# Designing a minibinder against a DUF1543 domain

A phenylalanine at the start of a β-strand was the landmark of this site on a DUF1543 domain-containing protein from Bdellovibrionota. The starting design, a 63-residue minibinder, surrounded it with side chains while pairing its first strand with the target's C-terminal strand and its third with the strand bearing the phenylalanine. A long binder helix lay alongside.

Target sequence: MLKLYNVHCGFYDKTVTGGLFEGHTNILVVADSFADAKNKIKGKSEFKRLKMHIDGIQEIDTVDGYAISLKEQPALANTTVLKRQKYGSTKAETLTFKD

Starting binder sequence: GEYEFYVSFDPELNELTIYVYKNGRLIYQFDFEYLSENFQSYSEGEVRELAERLAKAMFEALR

Structure prediction before any mutation:
Amino acid sequence: MLKLYNVHCGFYDKTVTGGLFEGHTNILVVADSFADAKNKIKGKSEFKRLKMHIDGIQEIDTVDGYAISLKEQPALANTTVLKRQKYGSTKAETLTFKD
Amino acid sequence: GEYEFYVSFDPELNELTIYVYKNGRLIYQFDFEYLSENFQSYSEGEVRELAERLAKAMFEALR
């Protein structure tokens, strides 16, 4: 049975600051187990290229009296959407790259 | 595909955050923190230059 996992990953930036900064990201994956979620994350090219490590894995199944259910939407494949509420003083700048 | 990087700096939280969009959809959020000292010692220009270099490094890792 597929479940929603939050995988907290860390890495050190060696190319820009020589490792003085630690970067973190949360990656949501759909998987059938903690082991499957871990394997899916480790298989991502960016996980390997940044030499990430996994700091934690959480299965998200209930929140505030609501059960979490997954509905497959094949047209949205390869899309992961994250949103974070910012707080405090911030400066926003947009940089654009094309591959 | 087109990548857009939104960079946010919060000196109170000692956080530099990079939001990565690919073709208009948010695909990653990277949070960076300085391991020994906070960002408050950096000038605005230094933070901007650092953020641009980090964004480029993330782009190279993601593409």
């Amino acid at each position: 049975m597929l479940k929603l996992y939050n995988v907290h990953c860390g890495f050190y930036d060696k190319t820009v600051t020589g490792g003085l900064f630690e970067g973190h990201t949360n990656i949501l994956v759909v998987a059938d187990s903690f082991a499957d979620a871990k394997n899916k994350i480790k298989g991502k090219s960016e996980f390997k290229r940044l030499k990430m490590h996994i700091d934690g894995i959480q299965e998200i199944d209930t929140v505030d009296g609501y059960a979490i259910s997954l509905k497959e939407q094949p047209a949205l494949a390869n899309t992961t959407v994250l949103k974070r509420q910012k707080y405090g003083s911030t400066k926003a700048e947009t940089l654009t790259f094309k591959d | 595909g087109e990548y857009e990087f939104y960079v946010s700096f919060d000196p109170e939280l000692n956080e530099l955050t990079i939001y990565v969009y690919k073709n208009g959809r948010l695909i990653y959020q990277f949070d960076f923190e300085y391991l020994s000292e906070n960002f408050q010692s950096y000038s605005e220009g230094e933070v901007r230059e650092l953020a641009e270099r980090l964004a480029k490094a993330m782009f190279e890792a993601l593409r």

All structures and outcomes here were predicted in silico, with binding judged by a model's interface score rather than measured. Each step made substitutions in the binder, starting from the best design so far, and was compared with that design.

## The paired strands

Step 1 combined Tyr3Trp, Tyr34Pro and Asn38Glu, and predicted binding improved. In the first strand, Trp3 kept the tyrosine's contacts with target Phe97 and Asp99 and added a hydrogen bond to Asp99, for which its indole NH is well suited. Pro34, ending the third strand, still touched target Phe21 but gave up Leu20, which Glu38 now reached from a short helix. All three were carried forward, their separate contributions unknown.

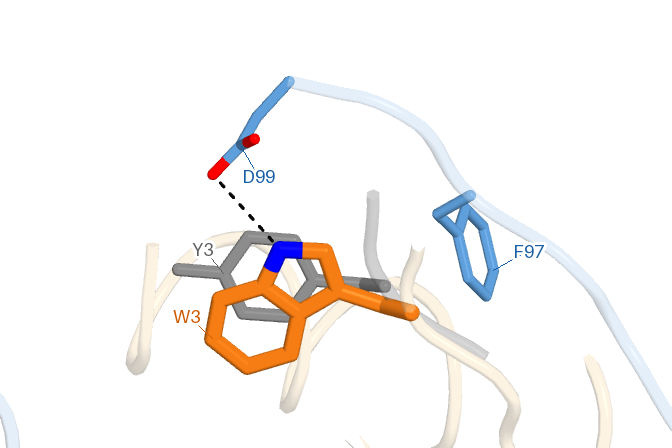
Tyr3Trp beside target Phe97 and Asp99, with the old side chain in gray, the new one in orange and target residues in blue. Only one of the repeated predictions is pictured each time, with dashes for its possible hydrogen bonds; only those that persist from model to model count as bonds in the text.

Step 2 tried Phe32Tyr with Phe39Glu, and the result scored far below the best design so far. Binder Phe32 had rested against target Phe11, Phe21 and Gly23, and binder Phe39 against the same Phe21. The variant could not be placed reliably, so its contacts were unknown. Adding a hydroxyl and a charge to this nonpolar cluster was plausibly costly, and both were discarded.

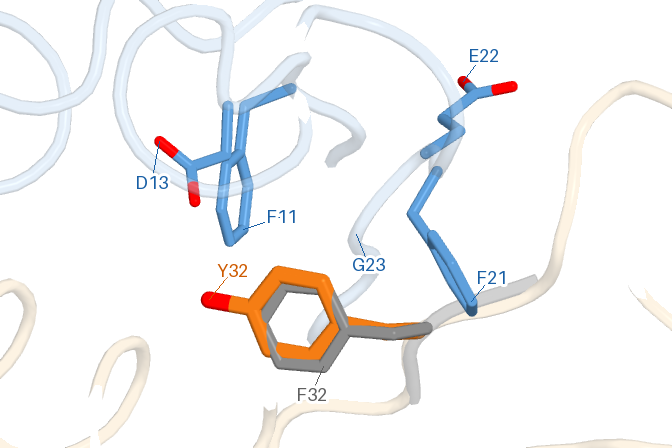
Phe32Tyr with target Phe11, Asp13, Phe21, Glu22 and Gly23.

With Phe9Gln and Tyr28Arg in step 3, the modelled interface improved, and both were kept. Binder position 9 only grazed the target around Lys91 before and after. In the third strand, Arg28 stayed against target Ile27 and replaced the tyrosine's hydrogen bond to Glu46 with a salt bridge, though it also approached the like-charged Lys44. The pairing made chemical sense, but neither substitution was tested alone.

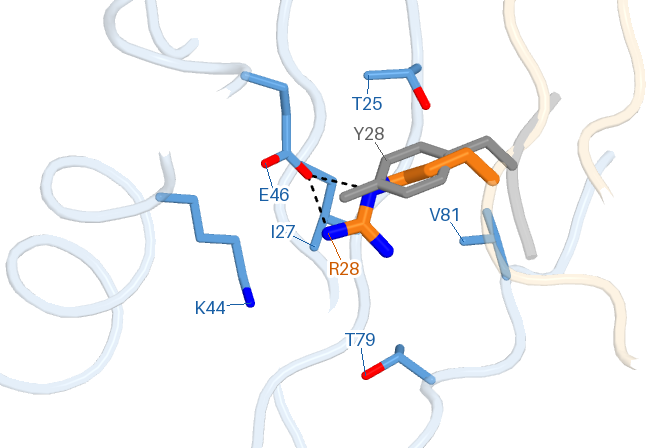
Tyr28Arg with target Thr25, Ile27, Lys44 and Glu46.

Step 4 made the single substitution Tyr6His, which was superior by the score and was retained. Both rings lay against target Thr94, so the direct contact did not explain the gain. Elsewhere, binder Tyr19 came against target Arg84 and binder Tyr21 formed a hydrogen bond with it. The smaller ring may have let that arginine settle onto the binder's sheet.

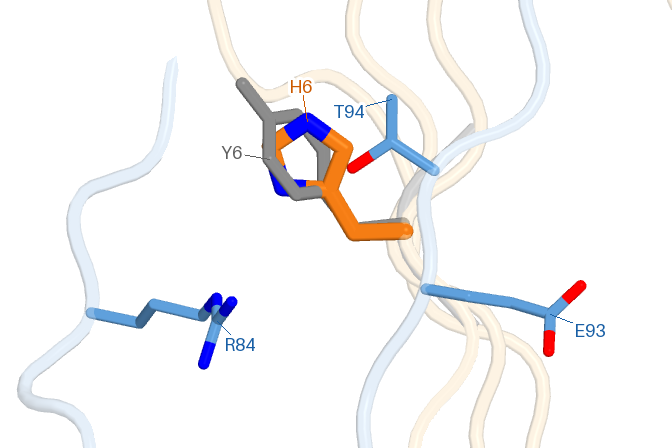
Tyr6His with target Arg84, Glu93 and Thr94.

## The long helix and its neighbours

Step 5 paired Leu35Met with Leu54Pro; predicted binding was much weaker, and neither was kept. In the loop after the third strand, Met35 preserved the backbone hydrogen bond to target Leu20 but lost Tyr12. In the long helix, Leu54 had touched target Val16, Thr17 and Phe21, whereas Pro54 only brushed Val16. Proline also lacks the backbone NH that a helix relies on, making it a likely contributor.

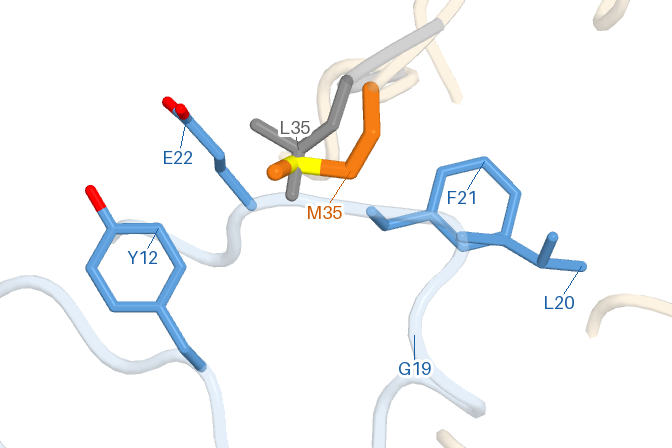
Leu35Met with target Tyr12, Gly19, Leu20, Phe21 and Glu22.

Arg25Val, Lys56Tyr and Met58Ala, in step 6, left predicted binding essentially unchanged. Val25 still met target Val81, and Tyr56 met target Phe97 as the lysine had. Ala58 lost the methionine's contacts with target Phe11 and Leu50, so these were either dispensable or offset by the other substitutions. None was carried forward.

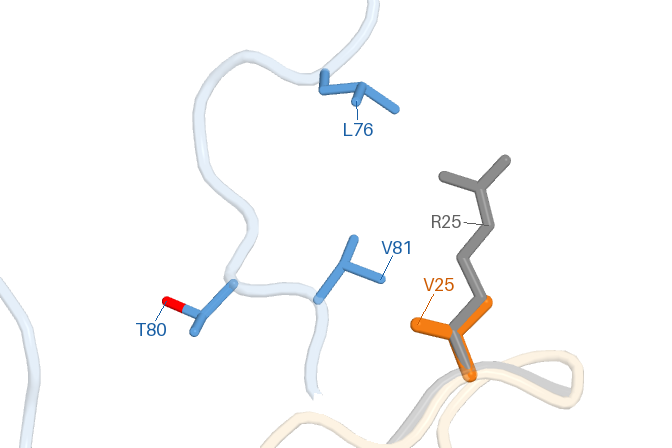
Arg25Val with target Leu76, Thr80 and Val81.

In step 7, Glu52Asp and Ala55Lys made a design that was greatly inferior by the score and was set aside. Asp52 escaped the glutamate's like-charge approach to target Glu93, but exchanged contact with Leu95 for Phe97. Lys55 also met Phe97, putting a long, charged side chain where a methyl group had fitted. Binder Gly1 and Trp3 each lost a hydrogen bond to target Asp99, suggesting that crowding from the helix had disturbed the neighbouring strand.

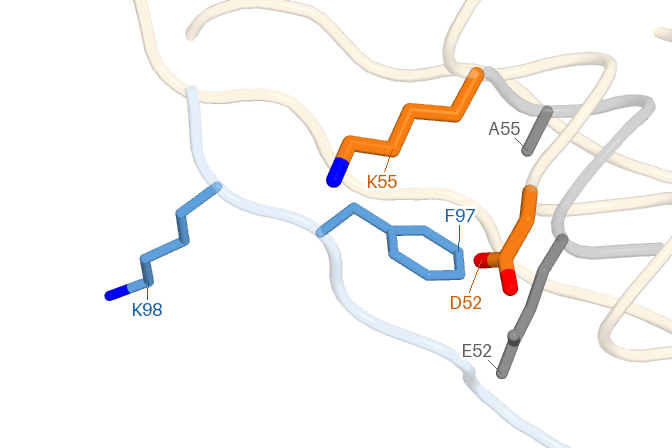
Ala55Lys and Glu52Asp near target Phe97 and Lys98, with the old binder laid onto the new pose.

Step 8 tried the reversion Arg28Tyr together with Phe59Ile and scored about level with the best design so far, which stayed in place. Tyr28 traded the salt bridge to target Glu46 for a hydrogen bond and broader contact that included Thr25. Ile59 touched target Phe97 and Asp99, as the phenylalanine had. Either partner for Glu46 seemed workable, which cautioned against crediting step 3 to the arginine alone.

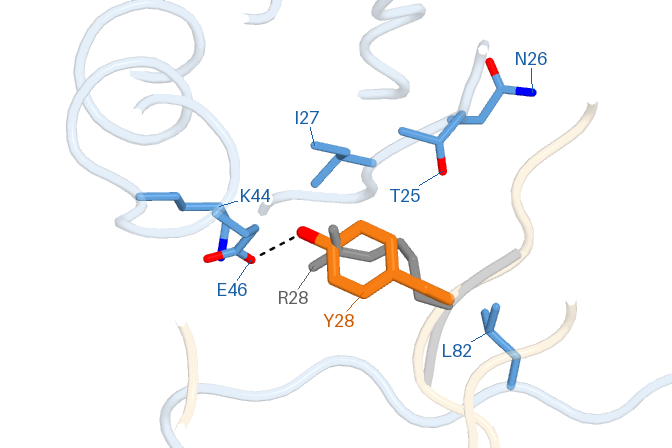
Arg28Tyr with target Thr25, Ile27, Lys44 and Glu46.

Step 9 introduced Leu26Ile and Leu54Lys, and the modelled interface deteriorated sharply. Ile26, in the third strand, still touched target Leu82 but lost its backbone hydrogen bond there and its contacts with Lys83 and Arg84. Lys54 gained a salt bridge to target Asp13 and lost Thr17. That bridge did not rescue the pair, perhaps because the lysine brought charge against the nonpolar Val16 and Phe21. Both leucines stayed.

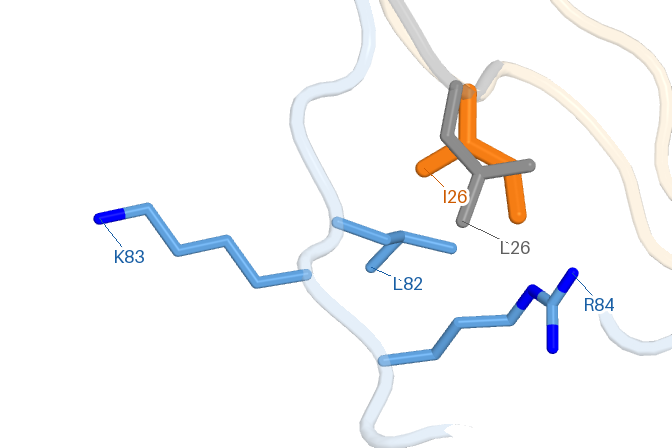
Leu26Ile with target Leu82, Lys83 and Arg84.

## The binder's sheet and adjoining loop

After Glu2Asp and Leu16Asn in step 10, predicted binding was reduced, and the pair was dropped. Asp2 left target Thr96 for a salt bridge with Lys98. In the second strand, Leu16 had lain against target Phe21, which the shorter, polar Asn16 scarcely reached. Thinner nonpolar cover over that ring may have outweighed an exposed ion pair.

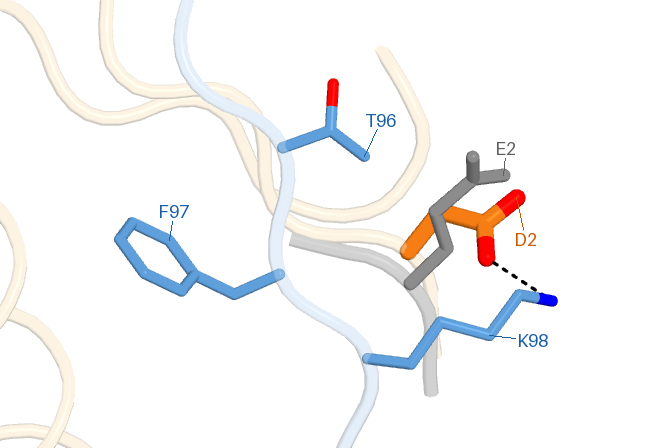
Glu2Asp with target Thr96, Phe97 and Lys98.

Step 11, Phe32Leu with Lys56Arg, made no clear difference to the score and was not adopted. Leu32 lost target Gly23 but kept Phe11 and Phe21, while Arg56 maintained the contact with target Phe97. Position 32 thus appeared to accept a nonpolar side chain without a ring.

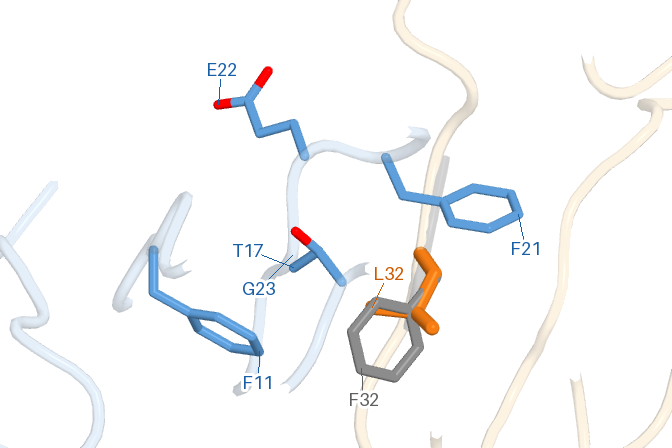
Phe32Leu with target Phe11, Thr17, Phe21 and Gly23.

Step 12 brought Ser8Glu and Ser36Thr, and predicted binding was stronger. Ser8, in the first strand, had only skimmed the target, whereas the longer Glu8 formed a salt bridge with target Arg84 and lay against Ala92. Loop position 36 remained at the margin of target Leu20. The glutamate was therefore the likelier source of the gain, though it was not isolated. Both went forward.

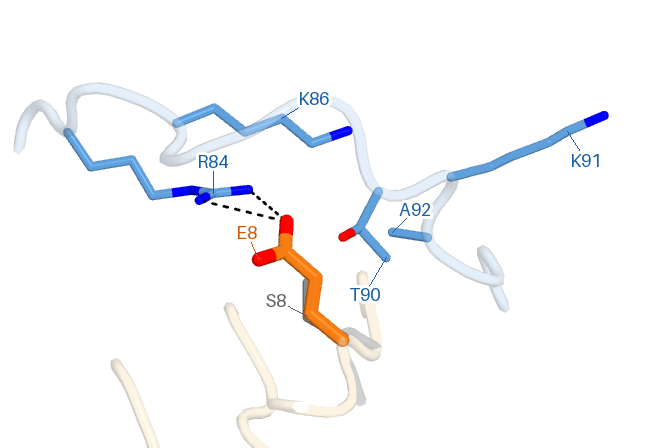
Ser8Glu with target Arg84, Lys86 and Ala92.

The design with Phe5Ala and Leu35Ile, in step 13, scored far lower and was abandoned. Ala5 kept its backbone hydrogen bond to target Leu95 but could not reach Phe97. Ile35 stayed against target Leu20 and Phe21 and gained Gly19, while losing Tyr12 and Glu22. Removing the ring probably left a gap beside Phe97, although the altered loop contacts may also have mattered.

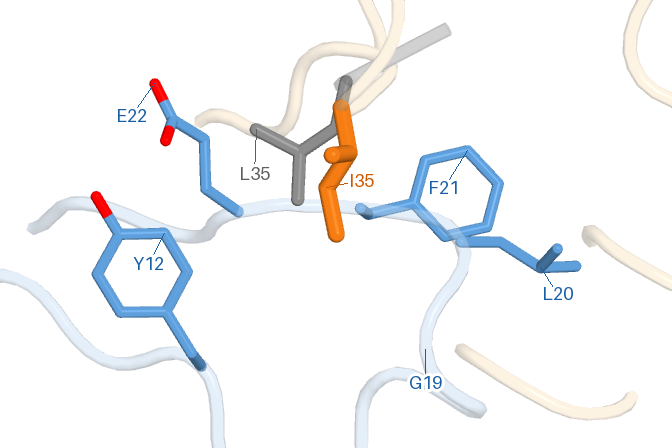
Leu35Ile with target Tyr12, Gly19, Leu20, Phe21 and Glu22.

## Around the target's C-terminal strand and short helix

Step 14 tested Phe5Arg alone, and predicted binding was greatly reduced. The strand pairing slipped by two residues: binder position 5 now bonded to the backbone of target Phe97 instead of Leu95, and binder Trp3 and Val7 shifted with it. Arg5 found a salt bridge with target Asp99 in this displaced arrangement. Together with the alanine variant, this suggested that the phenylalanine supplied important nonpolar bulk, and it stayed.

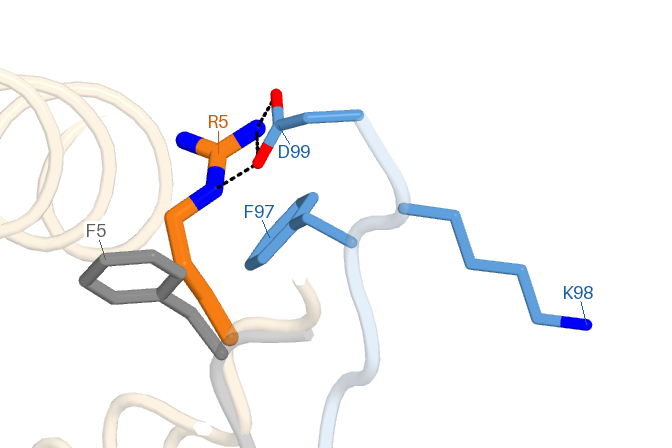
Phe5Arg near target Phe97, Lys98 and Asp99, with the old binder laid onto the new pose.

Leu54Ala, on its own in step 15, was inferior by the score and was not kept. The methyl group lost target Thr17 and Phe21 and hardly reached Val16. Like proline and lysine before it, alanine failed to reproduce the leucine's contacts, implying that this hollow favored a sizeable nonpolar side chain.

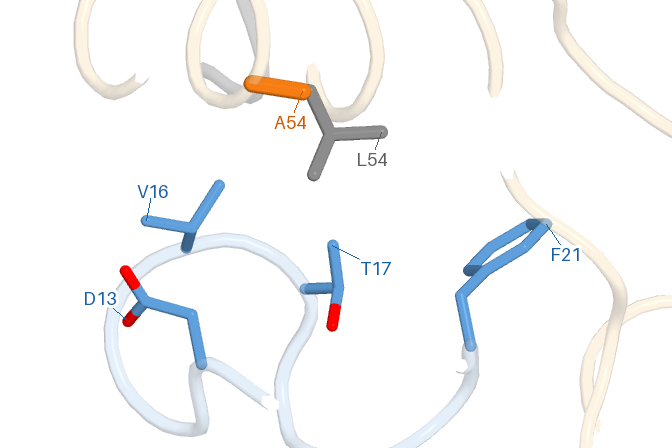
Leu54Ala with target Asp13, Val16, Thr17 and Phe21.

In step 16, Glu8Arg and Gln29His weakened predicted binding, so both were discarded. His29 retained the backbone-mediated hydrogen bond to target Thr25. Arg8 reached target Tyr87 and the backbone of Thr90, but the salt bridge to Arg84 disappeared, as did that residue's contacts with binder Tyr19 and Tyr21. The reversed charge probably displaced the target's arginine.

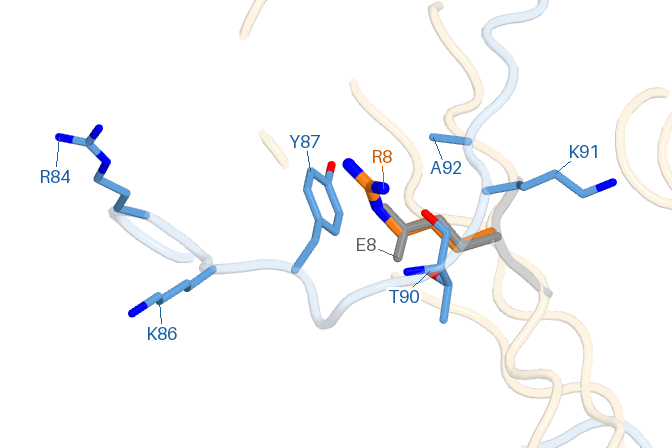
Glu8Arg with target Arg84, Tyr87, Thr90 and Ala92.

Step 17 combined Gly1Ser with Phe59Tyr, and the modelled interface was neither better nor worse. Ser1 made the same hydrogen bonds to target Asp99, which used the binder's backbone and needed no particular side chain. Tyr59 kept target Phe97 but lost Asp99. Neither was carried forward.

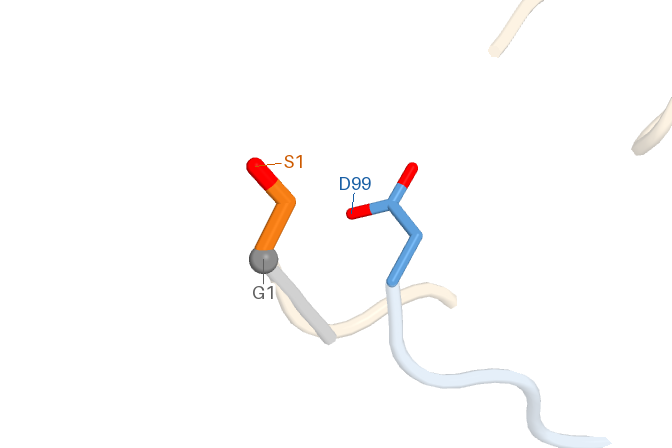
Gly1Ser beside target Asp99.

## The interface as a whole

The best design overall came from step 12 and carried Tyr3Trp, Tyr6His, Ser8Glu, Phe9Gln, Tyr28Arg, Tyr34Pro, Ser36Thr and Asn38Glu. It scored far above the starting design, with a confidently predicted interface.

Final binder sequence: GEWEFHVEQDPELNELTIYVYKNGRLIRQFDFEPLTEEFQSYSEGEVRELAERLAKAMFEALR

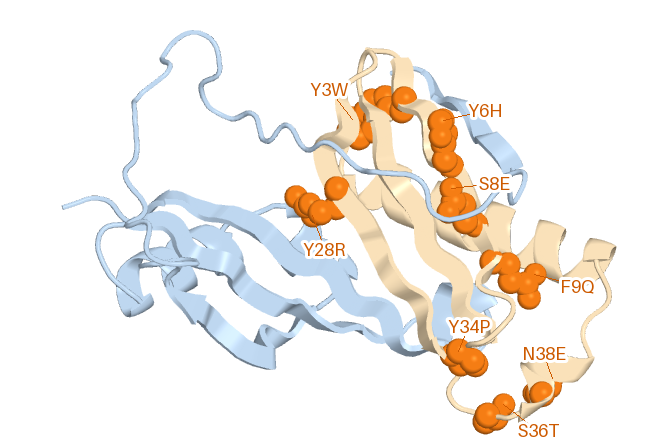
The final complex, with the target in pale blue, the binder in pale orange and side chains that differ from the start as orange spheres.

The predictions favored a binder that paired its backbone with both target strands, at Glu93 to Asp99 and around Glu22 to His24, and covered the nearby hydrophobic residues. Target Phe21 was best served by nonpolar side chains at binder positions 16, 32, 35, 39 and 54, with the clearest evidence for Leu54. Target Phe97 favored phenylalanine at binder position 5, with Trp3 and a small residue at 55 in the best arrangement.

Among polar contacts, the predictions favored histidine over tyrosine at binder position 6, an acid at 8 facing target Arg84, and arginine or tyrosine at 28 facing target Glu46. Binder positions 1, 25, 56, 58 and 59 appeared tolerant in the combinations tried. The predictions argued against shrinking or charging the hydrophobic anchors, putting proline in the long helix, and accepting a new salt bridge at the cost of nonpolar contact or strand register.